A leucine near the start of a helix is the most distinctive residue of this site, with side chains from two binder helices gathered around it. It belongs to the target, the transcription regulator TrmB N-terminal domain-containing protein from Nitrosotenuis.

Target sequence: MTGGEKMFTINGNGKEVAELFKKFGLNEYESRVYFTLQISGKTKVGKLWVPAGVPQSKVYNTVQMLSTKGLVETTNLKPLEVRAKPFLRFANEYLTDKKCSLYEIQEKIDGYREVTRNNKLVRVVV

The binder is a helical minibinder of 65 residues.

Starting design: SLMIEALKVDIYMAKIAIEKYGLSDSIIKLLKEVIELFESGDIKASMKKFEKLYKKINKAVKEQQ

Computed backbone of the complex, before any changes:
């Protein structure tokens, strides 16, 4: 029952990480840049394209997209620097947003059910 | 759960950074504490301790640069 494969393995971790990042809406360039920043720490944006393996022409837009998602922080200084935030923080914010959306949907369903049971549907409007 | 998967990813990336920069024994000990809490099922405590670990890793990496 238990005692099979360990839950966390080195050999599969890179592929599992990439797949998880994709589930959270990161494209391949975003995933490569974010992973690189997590490993290397605060880095000049203009230098990221080499270790991340992304086109030099794409690196600034990729950082901007990650910043919009809340996965990185940029500085106002020249040259621009960027550092990663923990993935856990992004995931927590993502789940909170999904929970709020689910609560909103549930409230509409419950309101519809109560009105349908007691009265005609036309009084459901919120 | 998605929070558990996110924490796994953060732990994995922290391990890589610690190895790459040869970070101190105190940081390695903190990582071990995070993992112990994770494996014991105390996910909330593990997450809280990871935030502390993450700050220490970032500071230590910056000091090597």
């Amino acid at each position: 029952m238990t005692g099979g494969e360990k839950m966390f393995t080195i050999n599969g971790n890179g592929k599992e990480v990439a797949e998880l990042f994709k589930k959270f809406g990161l494209n391949e360039y975003e995933s490569r840049v974010y992973f690189t920043l997590q490993i290397s720490g605060k880095t000049k944006v203009g230098k990221l394209w080499v270790p991340a393996g992304v086109p030099q022409s794409k690196v600034y837009n990729t950082v901007q997209m990650l910043s919009t998602k809340g996965l990185v922080e940029t500085t106002n200084l020249k040259p621009l620097e960027v550092r990663a935030k923990p993935f856990l923080r992004f995931a927590n914010e993502y789940l909170t947003d999904k929970k709020c959306s689910l609560y909103e949907i549930q409230e509409k369903i419950d309101g519809y059910r109560e009105v349908t049971r007691n009265n005609k549907l036309v009084r459901v409007v919120v | 759960s998605l929070m558990i998967e996110a924490l796994k990813v953060d732990i994995y990336m922290a391990k890589i950074a610690i190895e790459k920069y040869g970070l101190s024994d105190s940081i390695i000990k903190l990582l071990k504490e995070v993992i112990e809490l994770f494996e014991s099922g105390d996910i909330k405590a593990s997450m809280k301790k990871f935030e502390k670990l993450y700050k220490k890793i970032n500071k230590a990496v910056k000091e090597q640069q």

The binder's helix 1 lies across a largely hydrophobic target surface that includes V17, L20, F21, F35, F87 and that leucine, L88. Its helix 3 runs past target residues A84 to R89. Each design below is compared with the parent, the best design up to that point. All structures and outcomes are computed, and none has been confirmed by experiment.

## Design 1: M3E+Y12R

What happens when M3E+Y12R puts two charges on helix 1?

Prediction: The modelled interface deteriorates sharply. In the parent, M3 rests against target L88, A91, N92 and L95, and Y12 against target N13, V17 and F35. The variant cannot be placed reliably, so its contacts are unknown. Charges probably suit these largely nonpolar patches poorly, but the substitutions cannot be judged separately.

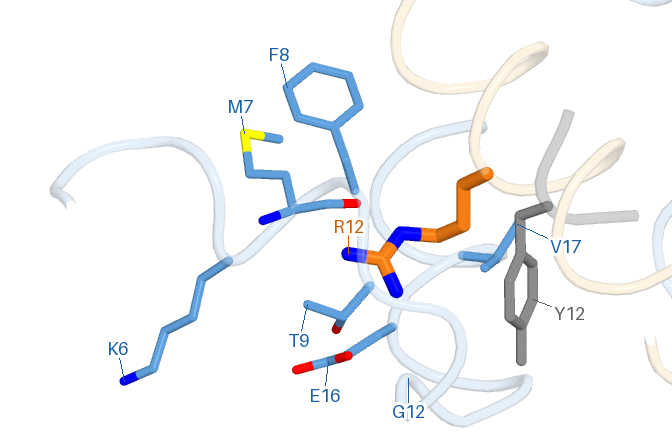
Y12R near target M7, F8 and V17, with the old side chain gray, the new one orange and target residues blue. Here and below, any dashes link polar atoms that lie close in one sampled model; the description keeps to bonds found in a majority of the models.

## Design 2: E51R

How does a charge reversal on helix 3, E51R, fare?

Prediction: It is computed to be strongly unfavorable. E51 forms a salt bridge with target R89, and with arginine there is no dependable binding geometry. The likely cause is that two positive side chains now face each other.

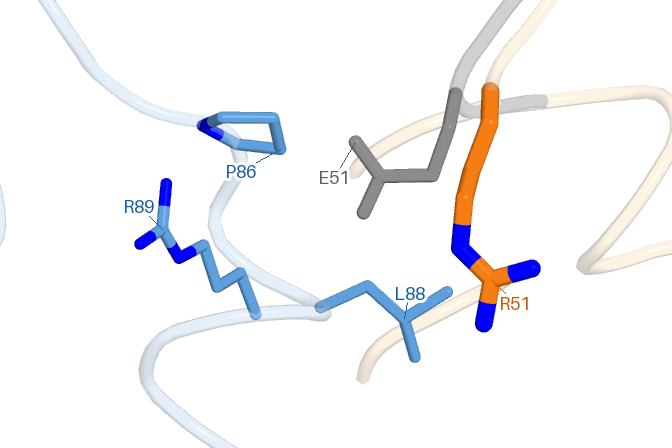
E51R beside target P86, L88 and R89.

## Design 3: A17Q+E51D

What does A17Q+E51D do, lengthening a side chain on helix 1 and shortening one on helix 3?

Prediction: The pair is predicted to be damaging. A17 only grazes target Q38 and I39, while E51 pairs with target R89. Glutamine may crowd the first spot, or aspartate may sit poorly at the second, but the modelled complex is too uncertain to tell.

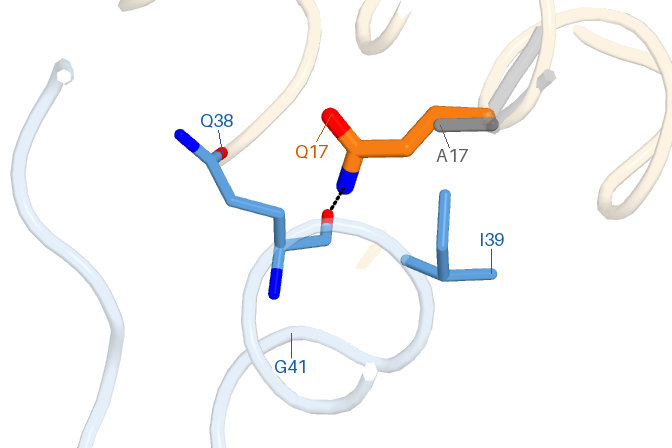
A17Q near target Q38, I39 and G41.

## Design 4: L2F

What comes of L2F, an aromatic ring at the start of helix 1?

Prediction: The modelled interface deteriorates. L2 lies against target F24 and L95, and the variant has no trustworthy placement. Both side chains are hydrophobic, so the rigid ring's size or shape may be the difficulty.

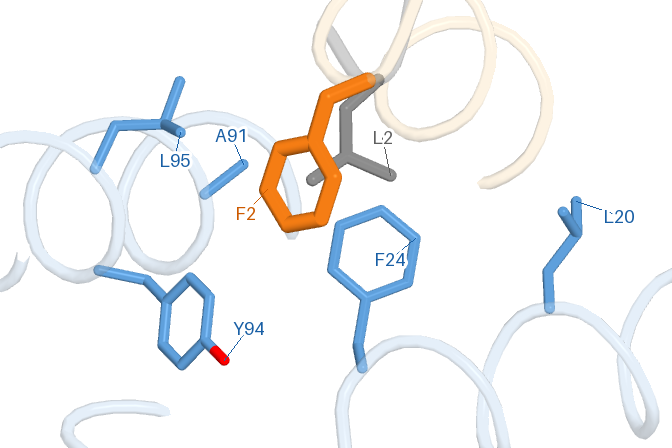
L2F among target L20, F24, Y94 and L95.

## Design 5: V9A

What follows when V9A trims a side chain on helix 1?

Prediction: The modelled interface improves greatly. V9 presses on target V17, L20 and F21, whereas alanine just brushes the first two. Elsewhere, binder Y54 gains a hydrogen bond to target Q38 and binder Q65 one to the backbone of target K42, although binder I16 leaves target F35. The smaller residue plausibly lets the whole binder settle into a better position. This design becomes the parent.

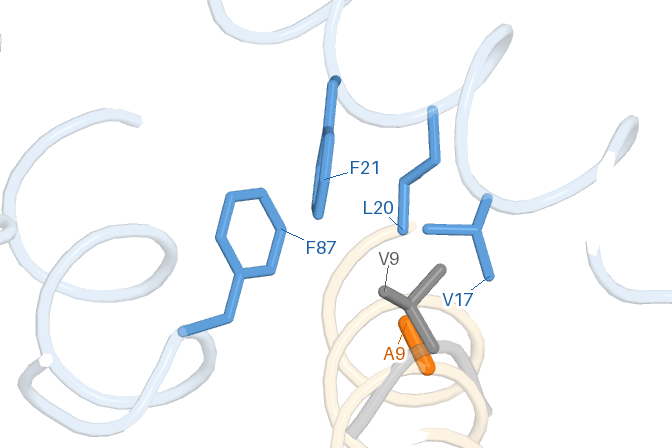
V9A facing target V17, L20, F21 and F87.

## Design 6: Y54W

How does the larger ring of Y54W fare on helix 3?

Prediction: The result is strongly unfavorable. Y54 hydrogen-bonds to target Q38 and the backbone of target A84, and lies against target K85 and P86. Tryptophan keeps the K85 and P86 contacts but neither bond, and binder F50 parts from target L88. The indole seems unable to present a polar group where this spot needs one.

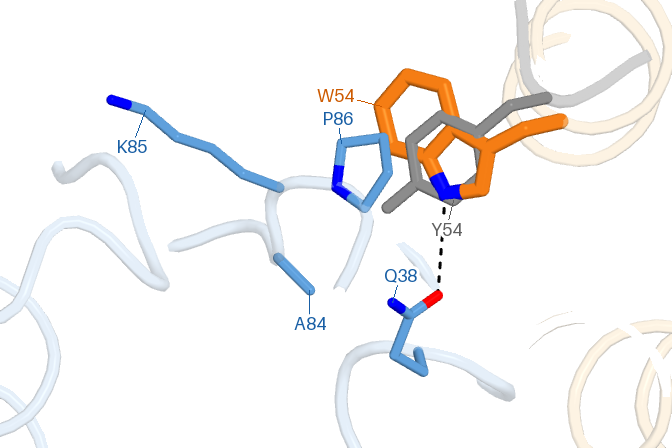
Y54W beside target Q38, A84, K85 and P86.

## Design 7: A17I+K62H

What is the effect of A17I+K62H, on helices 1 and 3?

Prediction: A large deterioration is computed. Isoleucine extends the contact from target I39 to Q38, and histidine hardly reaches target K42, a like charge that lay close to K62. The binder loses the contacts of K20 and Y21 with target S40, and the salt bridge from E51 to target R89. Bulk at position 17 may lever the helix away, though neither substitution is isolated.

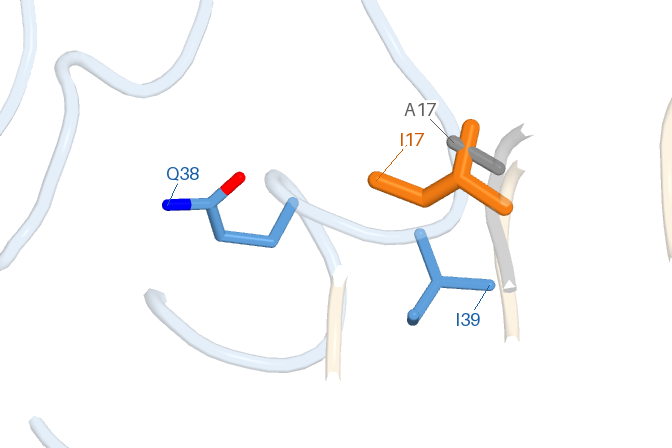
A17I next to target Q38 and I39.

## Design 8: K20L

What happens when K20L removes a charge late in helix 1?

Prediction: The substitution is predicted to be damaging. K20 hydrogen-bonds to target S40, which leucine cannot do, and the new side chain only skims target I39. The hydrogen bonds from binder Y54 to target Q38 and from binder Q65 to target K42 also disappear, while binder D10 gains one to Q38. A long polar side chain appears to help secure this edge.

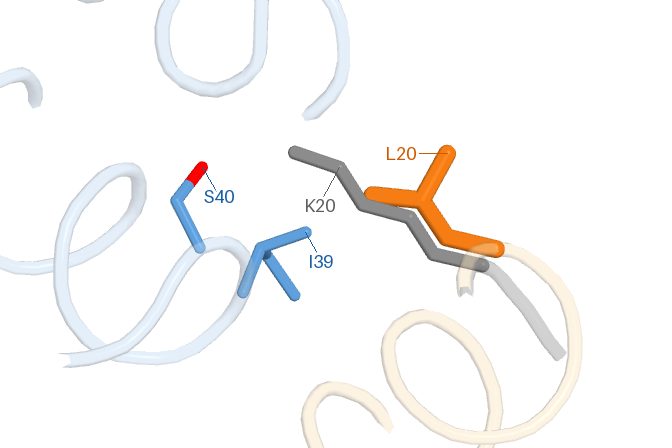
K20L near target I39 and S40.

## Design 9: Y21H+Y54H

What does Y21H+Y54H do, exchanging a tyrosine for histidine on each contacting helix?

Prediction: The modelled interface improves. At binder position 21, the hydrogen bond moves from the backbone of target S40 to that of I39, and contact with S40 remains. H54 gives up the bond to target A84 but keeps the one to Q38, which binder D10 now also bonds. Compact polar rings may fit these spots well, although the credit cannot be divided. Both substitutions are carried forward.

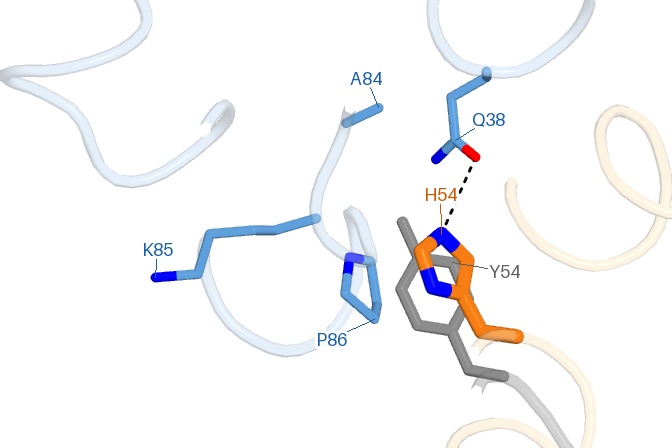
Y54H beside target Q38, A84, K85 and P86.

## Design 10: K55D

How does K55D, a charge reversal on helix 3, affect the design?

Prediction: It is predicted to be tolerated, with essentially no change. Neither lysine nor aspartate makes a lasting contact with the target, which probably explains the indifference. The parent keeps K55.

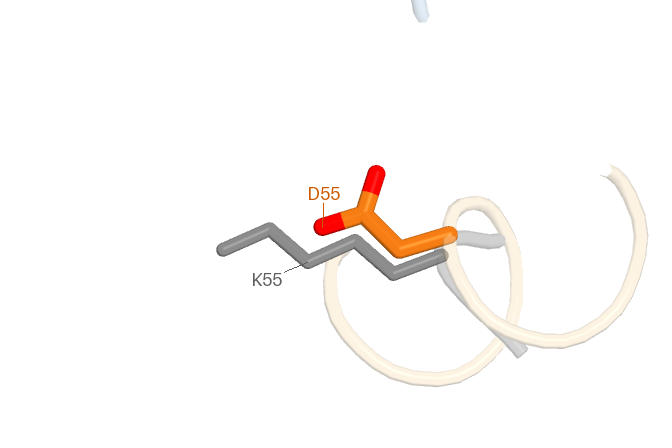
K55D, with no target residue close enough to be drawn.

## Design 11: E5Q

What comes of neutralizing an acid on helix 1 with E5Q?

Prediction: The modelled interface stays about level. Glutamine lies against target L20 just as glutamate does, suggesting that this contact depends on the side chain's length more than its charge. A new contact between binder K32 and target M7 brings no clear benefit, and E5 stays.

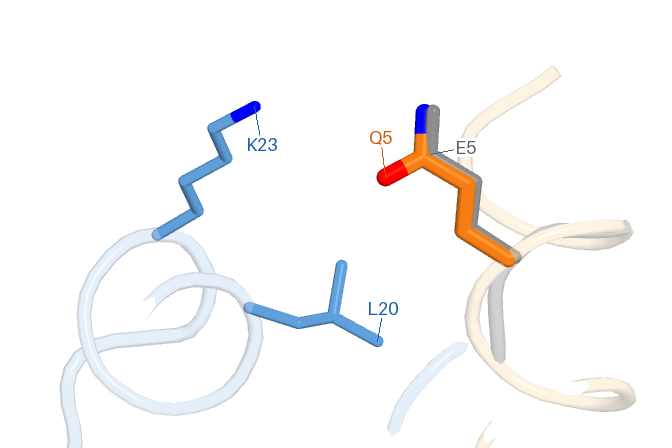
E5Q near target L20 and K23.

## Design 12: A9M

How does the long, flexible side chain of A9M fare on helix 1?

Prediction: It is computed to be highly unfavorable. Methionine engages target V17, L20 and F21, much as valine did, while binder H21 loses its packing against target S40. Both larger residues touch more of the target here yet do worse than alanine, which suggests that they prop the helix out of position.

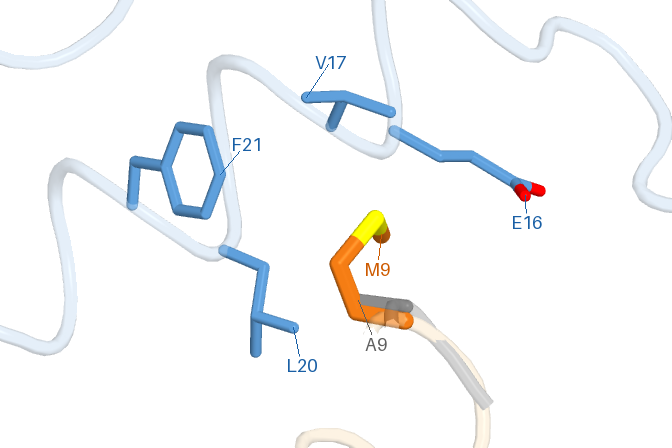
A9M facing target E16, V17, L20 and F21.

## Design 13: D10F

What follows when D10F replaces an acid with a ring midway along helix 1?

Prediction: The modelled interface deteriorates severely. D10 hydrogen-bonds to target Q38 and to the backbone of target F87 and L88. Those two residues begin a helix, where free backbone NH groups typically welcome a carboxylate. Phenylalanine reaches target F21, Y34, Q38 and F87 but makes none of these bonds, and the added hydrophobic contact apparently cannot compensate.

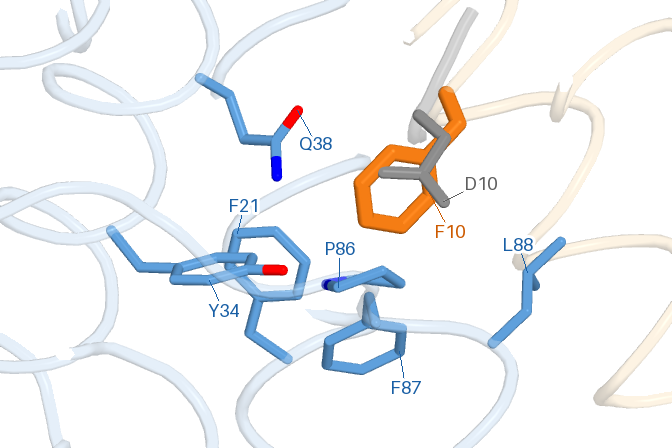
D10F among target F21, Y34, Q38, F87 and L88.

## Design 14: K62E

What does reversing a charge near the end of helix 3, K62E, do?

Prediction: The substitution is predicted to be advantageous. K62 sits close to the similarly charged target K42, whereas glutamate rests against K42 and forms a salt bridge with target R83. Trading repulsion for attraction at this basic patch is the likely explanation. E62 joins the parent.

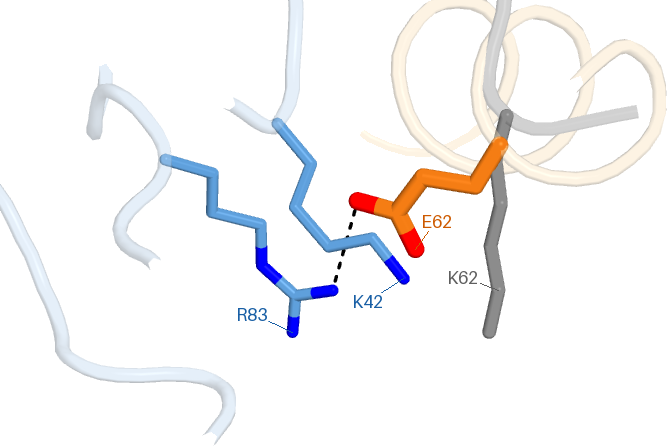
K62E beside target K42 and R83.

## Design 15: D10N

What happens when D10N keeps the shape of this helix 1 residue but removes its charge?

Prediction: The computed effect is strongly unfavorable. Asparagine still touches target F87 and L88, but the hydrogen bonds to their backbone and to target Q38 are gone. Together with D10F, this points to the carboxylate itself as the important feature, probably because it caps the target helix.

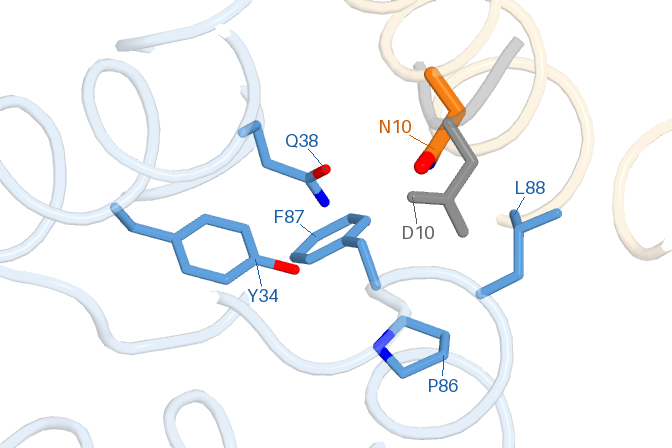
D10N near target Q38, P86, F87 and L88.

## Design 16: E51L+H54Y

How do two substitutions on helix 3, E51L+H54Y, fare together?

Prediction: They are tolerated, leaving the modelled interface about as good as before. Leucine gives up the salt bridge with target R89 but lies against target P86, L88 and R89. Tyrosine keeps the bond to target Q38 and restores the one to the A84 backbone, while binder D10 loses its bond to Q38. The salt bridge thus seems dispensable in this combination, though gains and losses may cancel. The parent is unchanged.

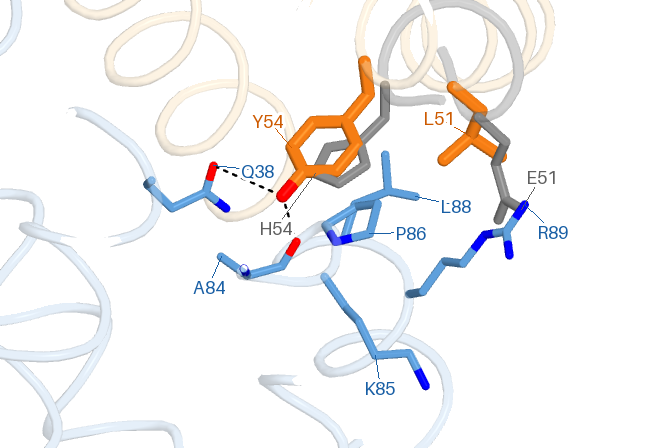
E51L+H54Y beside target Q38, A84, P86, L88 and R89.

## Design 17: L2F+F50W

What is the effect of L2F+F50W, enlarging hydrophobic residues on helices 1 and 3?

Prediction: The pair is predicted to be very damaging. Each new ring keeps its predecessor's partners, target F24 and L95 for position 2 and target L88 for position 50. Farther away, binder K20 and H21 lose their hold on target S40, so the bulk may shift the binder. L2F was unfavorable alone in an earlier parent, and the share of F50W is unknown.

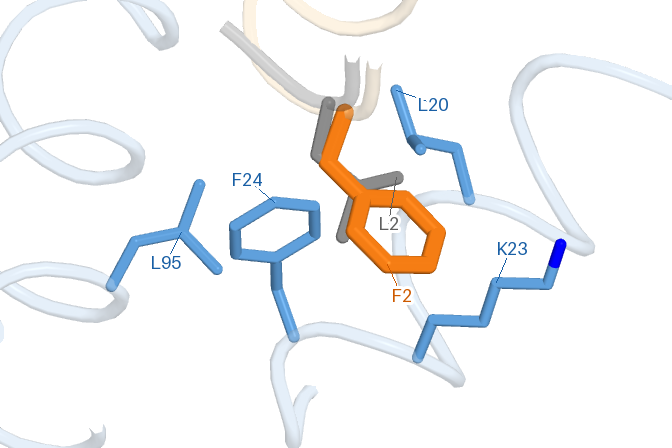
L2F near target L20, K23, F24 and L95.

## Design 18: A17W

What comes of placing a large ring on helix 1 with A17W?

Prediction: The modelled interface deteriorates steeply. Alanine sits against target I39, and tryptophan spreads onto S40 as well. Binder K20 loses its hydrogen bond to S40, and binder H21 loses both its S40 contact and its bond to the I39 backbone. The ring appears to displace its polar neighbors, in keeping with the setbacks in both other designs that enlarge position 17.

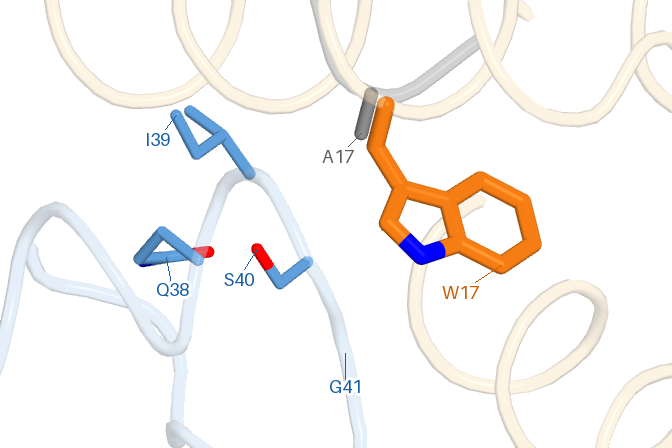
A17W against target Q38, I39, S40 and G41.

## Design 19: M3L

How does M3L, a hydrophobic exchange early in helix 1, fare?

Prediction: It is computed to be roughly neutral. Leucine retains methionine's contacts with target A91 and N92 but not L95, and binder E51 loses its packing against target L88 and R89. The patch seems to accept either nonpolar side chain, and the parent keeps M3.

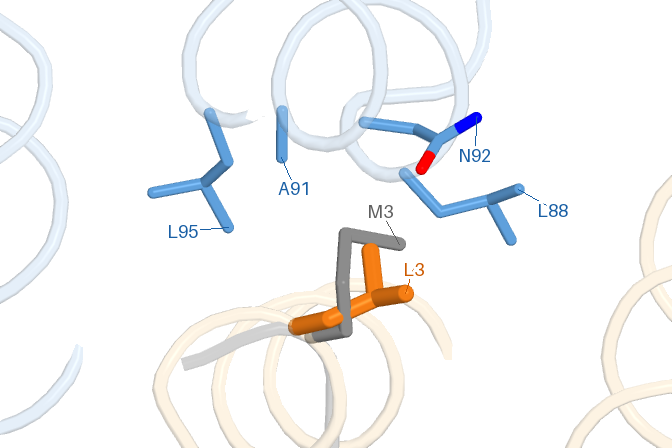
M3L near target L88, A91, N92 and L95.

## The resulting binder

The best design overall is design 14, which carries V9A+Y21H+Y54H+K62E. Its interface is modelled with confidence and is predicted to be far better than that of the starting design.

Final sequence: SLMIEALKADIYMAKIAIEKHGLSDSIIKLLKEVIELFESGDIKASMKKFEKLHKKINKAVEEQQ

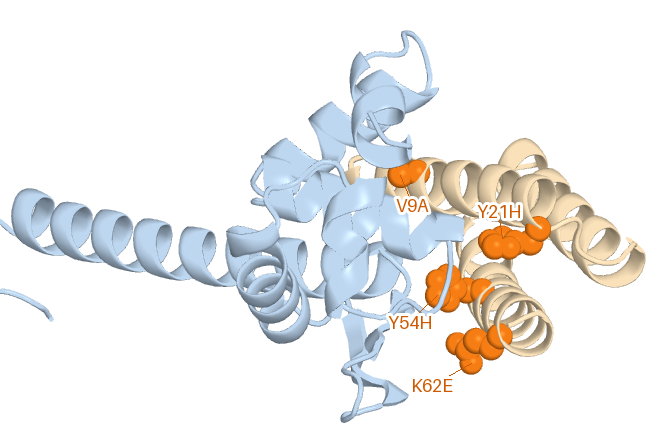
The whole final complex, with the target pale blue, the binder pale orange and the side chains that differ from the start as orange spheres.

## What this target wants

The predictions favor a closely seated helix 1, anchored by an aspartate at binder position 10 that bonds to the backbone of target F87 and L88. They favor alanine at position 9, facing target V17, and at position 17, facing target I39. Around these, binder L2, M3, Y12, M13 and F50 cover the target's hydrophobic surface, with leucine also accepted at position 3.

At the edges, the predictions favor polar partners: lysine at binder position 20 and histidine at 21 for target I39 and S40, histidine or tyrosine at 54 for target Q38, and glutamate at 62 for target K42 and R83. Binder position 51 suits glutamate, or leucine when paired with Y54. Positions 5 and 55 accept the charge changes tried.

The models disfavor removing the carboxylate at binder position 10, enlarging 9 or 17, and placing phenylalanine at 2, leucine at 20 or tryptophan at 54. They also disfavor positive charges opposite target R89 or K42. On this surface, added bulk is repeatedly predicted to cost more than its new contacts return.